The surface of the target that this binder covers is a patch of loops and strand ends where acidic residues sit among glycines, a proline and a few nonpolar side chains. It belongs to ribosomal RNA small subunit methyltransferase D from Actinomycetota, an enzyme that methylates the RNA of the small ribosomal subunit. The binder is a nanobody, a single antibody domain that makes contact mainly through three loops, CDR1, CDR2 and CDR3.

Target sequence: MRIVAGQWRGRRIVAPPGRDTRPTSDRVREALFSILGPLDGTAVLDLFAGSGALALEALSRGAARAVLVERAPAALKAIRANLEALGASAEVRARDVRAFVRDASAAGGPYDLVFLDPPYRDAAGLGPALELAPLLADSGRVVSETDRRAPLALPALEVTDERRYGDTMIRIHTLP

Starting nanobody sequence: EVQLVESGGGLVQAGGSLRLSCVASGITISNYLMAWYRQPPGNERDWVATINKDYTRYADSVKGRFTVSRDNAKNTLYLQMNSLEPEDTATYYCWDNKHNIWGQGTLVTVSS

Predicted structure:
């Protein structure tokens, strides 16, 4: 897969072997970031970061900082390899996402943009367990990427945009 | 309807200062993420500065010379530009993250 735009446009990134998560396609990332608009100077959180593709795209497009949360050893290895290859700086938290979110005071917020791209196997029941509102800046946006048959609803947030790309549902959630 | 209207552009000699204003209507800008961008003649739009409740950030090319701020009572975003250089010549735009809305722009020309 490749970074679509920004300072690393066209640079290759590696995905972890053994697909617990399906990587977001280059085309879906292009469409998503077009909807999001400029990211210069923003703080970004990537929950279930995988290869780090979403956070790296945001950094490429000018995000000021990114925090990547991932627990899988193969994914962590891919994230660190990708950061090194790009000369990119980001905080990598080797943590369970639910535990990370529960410890909001240590989560390093507030965030302007949060990616939530769980492995499809792990998506069931996840939404009610994630209280993301305390991590968000006032204009913060949560982007969830799920199977179109199992979209996420999140406590204390409302869906303000919804798009379907094949079997994938993307929702944008904001504070009411 | 949400609108952003920039003003304060003009002609200034190198080394001079200007303050740009961006008045918002249809929204309350307090604590929202907002930014300044600029488009030099014949070039792509470049990021200048970002502000939210918790921080300000600047492009390297303007750091130390430009200051972004806001006045919530006037619903207005500001860009104070000091030590202007000819390379700062551009149309300056404000941008609102929440609605992905741009102003019409205000032209700044810096003569040597």
């Amino acid at each position: 897969m490749r970074i679509v735009a920004g300072q690393w446009r066209g640079r290759r990134i590696v995905a972890p072997p053994g697909r617990d998560t399906r990587p977001t396609s280059d085309r879906v990332r292009e469409a998503l970031f077009s909807i999001l608009g400029p990211l210069d100077g923003t703080a970004v959180l990537d929950l279930f970061a995988g290869s780090g593709a979403l956070a790296l795209e945001a950094l490429s497009r000018g995000a000021a900082r990114a925090v990547l949360v991932e627990r899988a050893p193969a994914a962590l290895k891919a994230i660190r390899a990708n950061l090194e290859a790009l000369g990119a700086s980001a905080e990598v938290r080797a943590r369970d996402v639910r535990a990370f979110v529960r410890d909001a005071s240590a989560a390093g917020g507030p965030y302007d943009l949060v990616f939530l791209d769980p492995p499809y196997r792990d998506a069931a029941g996840l939404g009610p367990a994630l209280e993301l509102a305390p991590l968000l800046a006032d204009s913060g946006r949560v982007v969830s990427e799920t199977d179109r048959r199992a979209p996420l609803a999140l406590p204390a947030l409302e869906v303000t945009d919804e798009r379907r790309y094949g079997d994938t549902m993307i929702r944008i959630h904001t504070l009411p | 309807e949400v609108q952003l209207v920039e003003s304060g552009g003009g002609l200034v000699q190198a080394g001079g200062s200007l303050r740009l204003s961006c008045v918002a209507s249809g929204i309350t800008i307090s604590n929202y993420l907002m930014a300044w961008y600029r488009q030099p003649p014949g070039n792509e739009r470049d990021w200048v500065a970002t502000i939210n409740k918790d921080y300000t950030r600047y492009a390297d090319s303007v750091k130390g010379r430009f200051t972004v701020s806001r006045d919530n009572a006037k619903n207005t975003l500001y860009l104070q530009m000091n030590s202007l250089e000819p390379e700062d010549t551009a149309t300056y735009y404000c941008w609102d993250n929440k609605h992905n809305i741009w102003g019409q722009g205000t032209l700044v020309t810096v003569s040597s």

Residues are numbered sequentially along each chain shown, not by an antibody numbering scheme. Both the structures and the binding effects described here are computed estimates, and only experiments could confirm them.

In the starting model, the nanobody's framework residues Y37, W47 and W102 and its CDR3 residue W95 lie against the target loop around P38, D40 and G41. Y37 also hydrogen-bonds to D40. From CDR2, the side chains of T50 and Y55 reach the target backbone at D40 and G41 respectively, while N52 and Y55 both hydrogen-bond to target D112. In CDR1, N31 rests on target D138, and L33 sits against D112 while its own backbone hydrogen-bonds to S139. Each trial below changes the parent sequence, meaning the best design so far; a change is carried forward only when the new design ranks better.

Trial 1 makes the substitution Y32->R in CDR1. In the starting design, Y32 only grazes target S139. By the model, the variant is about as likely to bind as the parent sequence, which stays unchanged. R32 also does no more than brush S139. With so little contact on either side of the change, a near-neutral prediction is unsurprising.

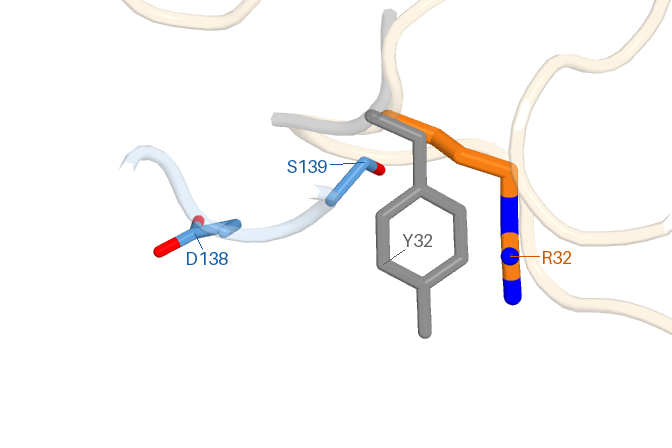
Y32->R beside target residues D138 and S139, with the old side chain in gray, the new one in orange and the target's residues in blue. The close-ups each come from a single predicted structure, whose polar contacts are dashed; the text follows the consensus of the predictions, so the two can differ.

Trial 2 turns to CDR2 with Y55->F, which removes a hydroxyl group and keeps the ring. Y55 hydrogen-bonds to the backbone of target G41 and to D112. The variant ranks level with the parent sequence, so Y55 is retained. F55 has only light contact with G41 and D112, and W47 and R57 lose their packing against G41. In CDR3, however, N97 now hydrogen-bonds to R141 and to the backbone of S139, and K98 packs against S139. These gains may offset the lost hydrogen bonds.

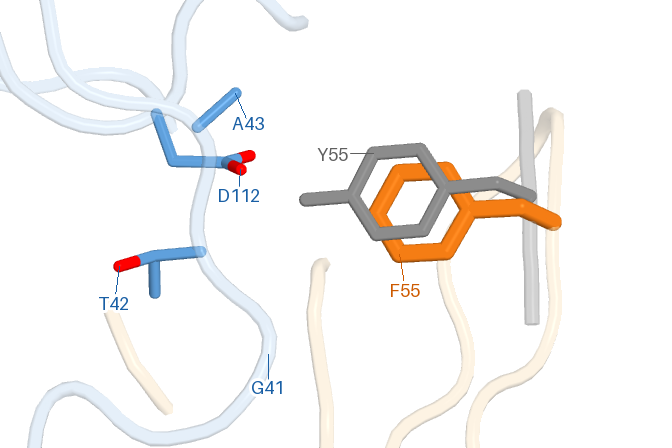
Y55->F beside target residues G41, T42, A43 and D112.

Trial 3 tests N100->M in CDR3. N100 lies near target residues S34, I35, G37 and P38 but has little contact with any of them. The variant is predicted to bind better, and M100 joins the parent sequence. The new side chain packs against L36, R141 and I172. Nearby, W95 gains contact with G37, while N31 hydrogen-bonds to D138 and Y32 packs against it; N52 loses its hydrogen bond to D112. The likely reason is that a long nonpolar side chain suits the nonpolar L36 and I172 better than a polar asparagine does.

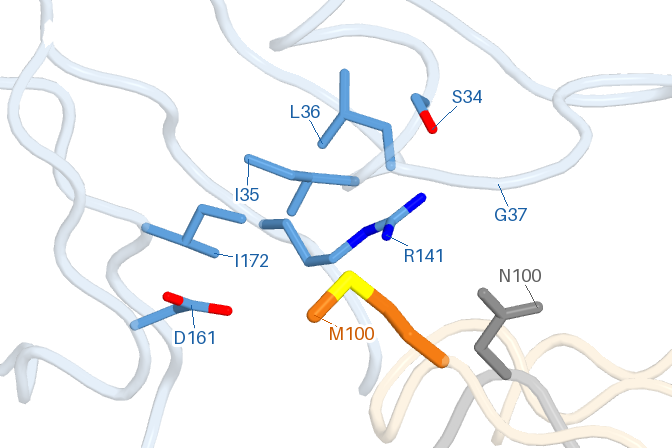
N100->M beside target residues S34, I35, L36, G37, R141, D161 and I172.

Trial 4 combines N31->H in CDR1 with N52->D in CDR2. In the current parent, N31 packs against target D138 and hydrogen-bonds to it, while N52 has slight contact with D112. The modelled interface deteriorates, and both asparagines stay. H31 still packs against D138 but loses the hydrogen bond. D52 places a negative charge close to the negative charge of D112, and L33 and Y55 both lose contacts with that same aspartate. Repulsion between like charges is a plausible contributor, though the pair does not show how much each substitution matters.

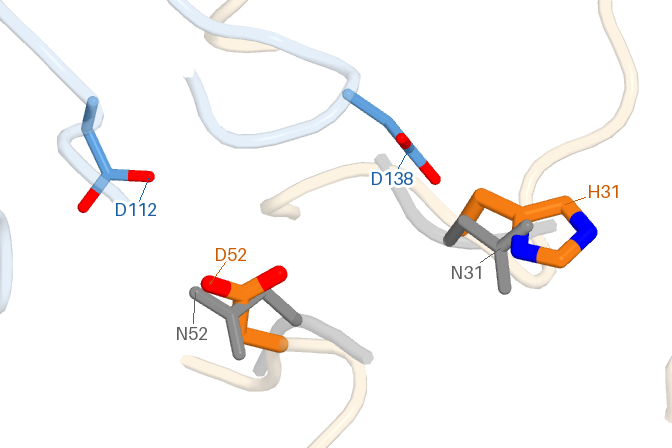
N31->H and N52->D beside target residues D112 and D138.

Trial 5 places an aromatic residue in CDR3 with N97->F. N97 hydrogen-bonds to target R141. The variant ranks better than the parent sequence and replaces it. F97 packs against L39, T42, D112 and R141, and R57 regains contact with G41, although N31 gives up its hydrogen bond to D138. One inference is that this position favors losing the polar asparagine side chain, even at the cost of a hydrogen bond.

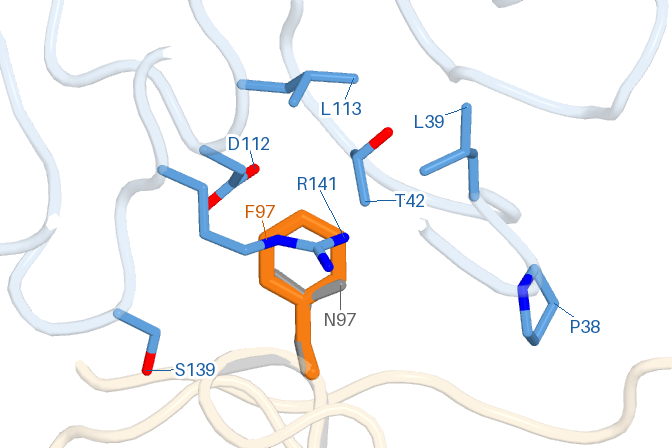
N97->F beside target residues P38, L39, T42, D112, L113, S139 and R141.

Trial 6 exchanges one positive side chain for another in CDR2, K53->R. K53 forms a salt bridge with target D138. The model sees no meaningful difference in binding, and K53 remains in the parent. R53 forms the same salt bridge, while M100 loses a contact with I35. Since the charge and its partner are both preserved, the even result makes chemical sense.

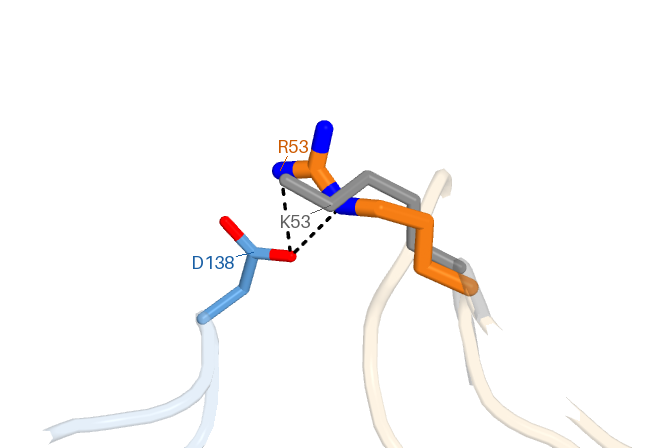
K53->R beside target residue D138.

Trial 7 returns to CDR3 with F97->G, which removes the whole aromatic side chain. F97 packs against target residues L39, T42, D112 and R141. The variant is predicted to bind about as well as the parent sequence, which keeps F97. G97 has no steady contact with the target. Elsewhere, N31 and N52 gain hydrogen bonds to D138 and D112, and W47 packs against G41, but Y32, L33 and Y55 each lose a contact. The new contacts may make up for the missing ring, which therefore does not appear indispensable.

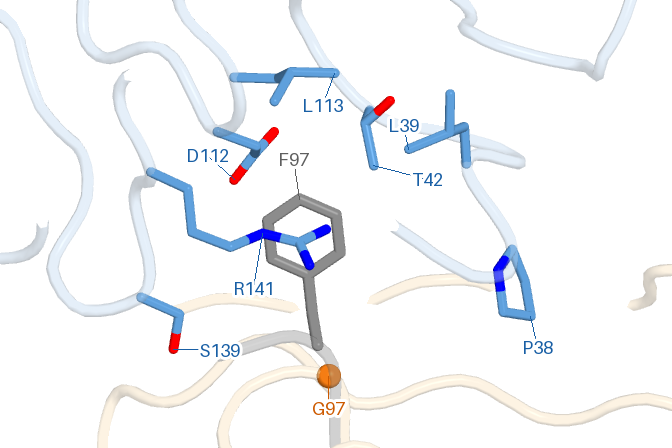
F97->G beside target residues P38, L39, T42, D112, L113, S139 and R141.

Trial 8 pairs two CDR3 substitutions, F97->L and M100->N. In the parent, F97 covers target residues L39, T42, D112 and R141, while M100 packs against I35, L36, R141 and I172. The double variant ranks far worse, so neither change is kept. L97 retains only the contact with R141. N100 trades its predecessor's packing for a hydrogen bond to the backbone of I35, and W95 loses G37. The loss of nonpolar contact probably contributes, but the trial cannot divide the blame between the two positions.

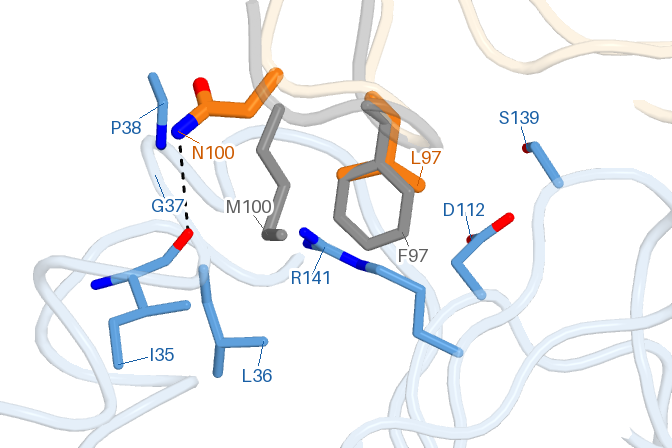
F97->L and M100->N beside target residues I35, L36, G37, P38, D112, S139 and R141.

Trial 9 makes L33->N in CDR1. L33 packs against target D112, and its backbone hydrogen-bonds to S139. The variant is less likely to bind, by the model, and L33 stays. N33 keeps the backbone hydrogen bond but loses the packing against D112; F97 gains a backbone hydrogen bond to R141. The probable reason is that a shorter, polar side chain fills this part of the interface less well.

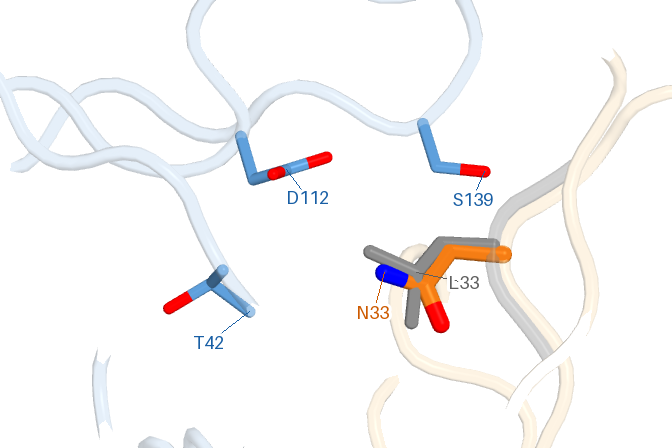
L33->N beside target residues T42, D112 and S139.

Trial 10 tries a flexible nonpolar side chain in place of the ring, F97->M. F97 still packs against target residues L39, T42, D112 and R141. The two designs rank about equally, and the parent sequence is unchanged. M97 keeps D112 and R141 but loses L39 and T42. W47 gains G41 and N52 gains a hydrogen bond to D112, whereas M100 loses contacts with I35, R141 and I172. These gains and losses may roughly balance.

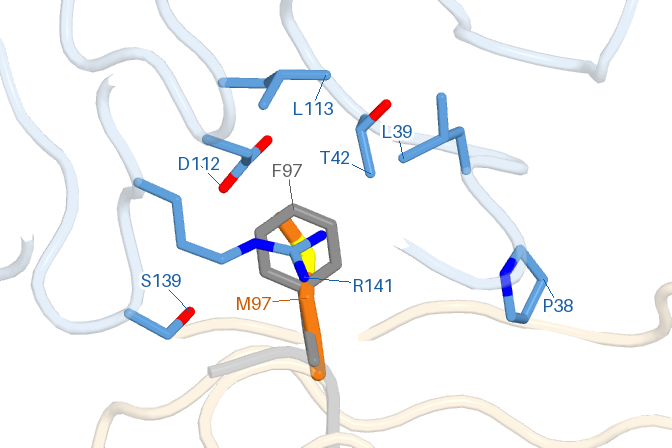
F97->M beside target residues P38, L39, T42, D112, L113, S139 and R141.

Trial 11 strips the side chain from a CDR1 position with N31->G. In this parent, N31 has only slight contact with target D138. The modelled interface neither improves nor deteriorates appreciably, and N31 is kept. G31 stays equally close to D138, and M100 loses its contact with I35. A side chain that contributes little can presumably be removed at little cost.

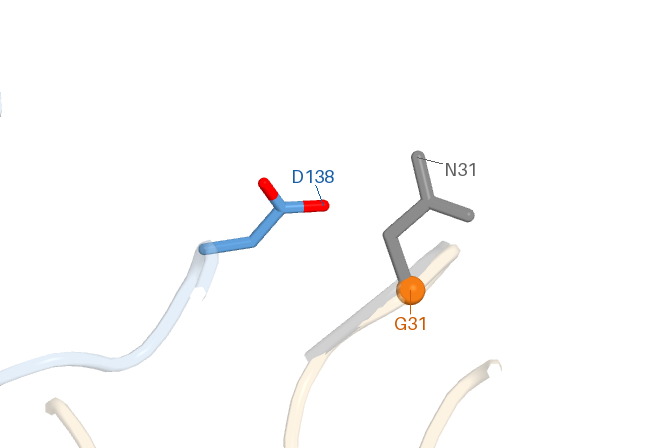
N31->G beside target residue D138.

Trial 12 joins Y32->R in CDR1 to Y55->I in CDR2. Y32 now packs against target D138, while Y55 hydrogen-bonds to D112 and to the backbone of G41. The double variant is predicted to bind better, and both substitutions enter the parent sequence. R32 only skims S139, and I55 has no steady contact with the target. N52 gains a hydrogen bond to D112, but K53 loses its salt bridge with D138, R57 its hydrogen bond to the backbone of G41, and M100 its contact with I35. The contacts do not explain this improvement, nor does the trial show which substitution drives it.

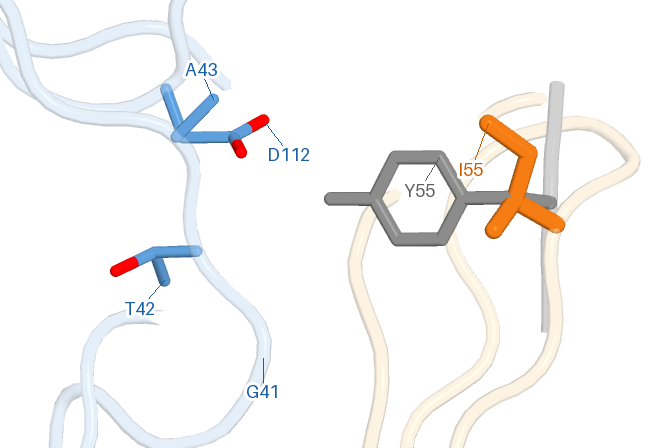
Y55->I beside target residues G41, T42, A43 and D112.

Trial 13 combines N31->L in CDR1 with F97->R in CDR3. N31 packs against target D138, and F97 against L39, T42, D112, S139 and R141. The variant ranks far worse than the parent sequence, which is left as it was. The model does not place either new side chain reliably, so no new contacts can be described with confidence. Bringing a positive charge to a position that faces R141 may be unfavorable, but the contribution of L31 remains unknown.

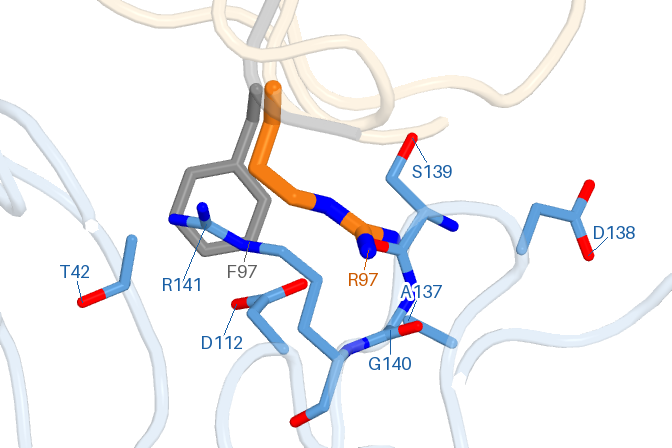
F97->R, laid onto the pose of the parent design, beside target residues T42, D112, A137, D138, S139, G140 and R141.

Trial 14 goes back to CDR1 with L33->Q. L33 packs against target D112 and hydrogen-bonds to S139 through its backbone. The variant is predicted to bind worse, and L33 remains. Q33 preserves both contacts, but F97 loses its packing against D112, S139 and R141, gaining a backbone hydrogen bond to R141, while M100 regains I35. A polar side chain probably suits this largely packed position less well than leucine does.

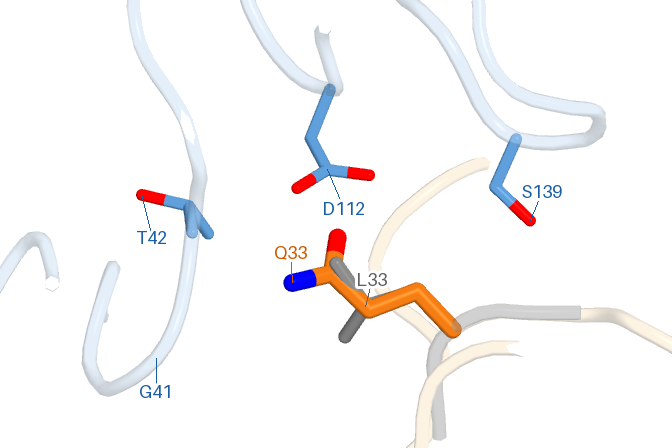
L33->Q beside target residues G41, T42, D112 and S139.

Trial 15 puts an aromatic ring at the same position, L33->F. The leucine has the same two partners, D112 through packing and S139 through its backbone. The modelled interface improves, and F33 is carried forward. The ring packs against G41 and T42 as well as D112, and the backbone hydrogen bond to S139 persists. T50 loses its hydrogen bond to the backbone of D40. The larger nonpolar surface of phenylalanine is the likely advantage.

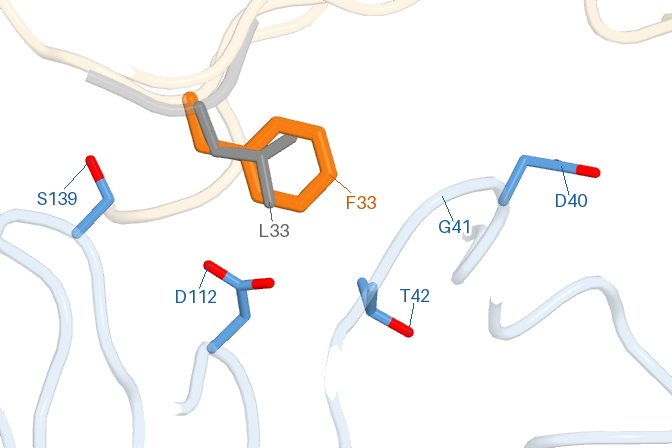
L33->F beside target residues D40, G41, T42, D112 and S139.

The overall best design is therefore the one from trial 15, which carries Y32->R, L33->F, Y55->I, N97->F and N100->M relative to the start. It ranks far better than the starting nanobody, and its predicted interface is modelled with confidence.

Final nanobody sequence: EVQLVESGGGLVQAGGSLRLSCVASGITISNRFMAWYRQPPGNERDWVATINKDITRYADSVKGRFTVSRDNAKNTLYLQMNSLEPEDTATYYCWDFKHMIWGQGTLVTVSS

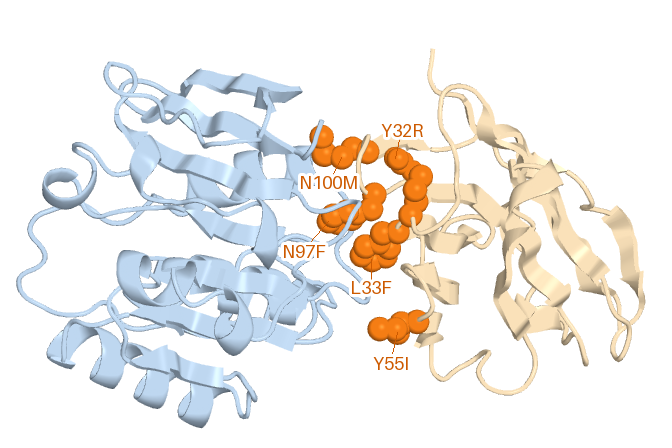
The whole final complex, with the target in pale blue, the binder in pale orange and the side chains that differ from the start shown as orange spheres.

What this target wants from a binder, as far as the predictions favor anything, is nonpolar bulk at a few central positions. At position 33, phenylalanine ranks above leucine, and leucine above asparagine or glutamine; a broad nonpolar side chain against G41, T42 and D112 is favored, and polar ones are best avoided. At position 100, methionine is favored over asparagine because it can pack against L36, R141 and I172.

Position 97 needs more caution. Phenylalanine ranks above asparagine, yet glycine and methionine do about as well as phenylalanine, so no particular side chain is essential. Arginine there is suspect, facing R141, but it was tried only together with N31->L.

Around the target's acids, the predictions favor keeping position 52 neutral near D112, although the aspartate tried there came with N31->H. Position 53 accepts either lysine or arginine opposite D138. Position 31 tolerates glycine, while the value of R32 and I55 is known only for the pair. The final model also relies on contacts that no trial tested: Y37, W47, W95 and W102 around G37, P38 and D40, R57 against G41 and A64, and K98 near S139, T174 and L175. These are sensible places to be conservative.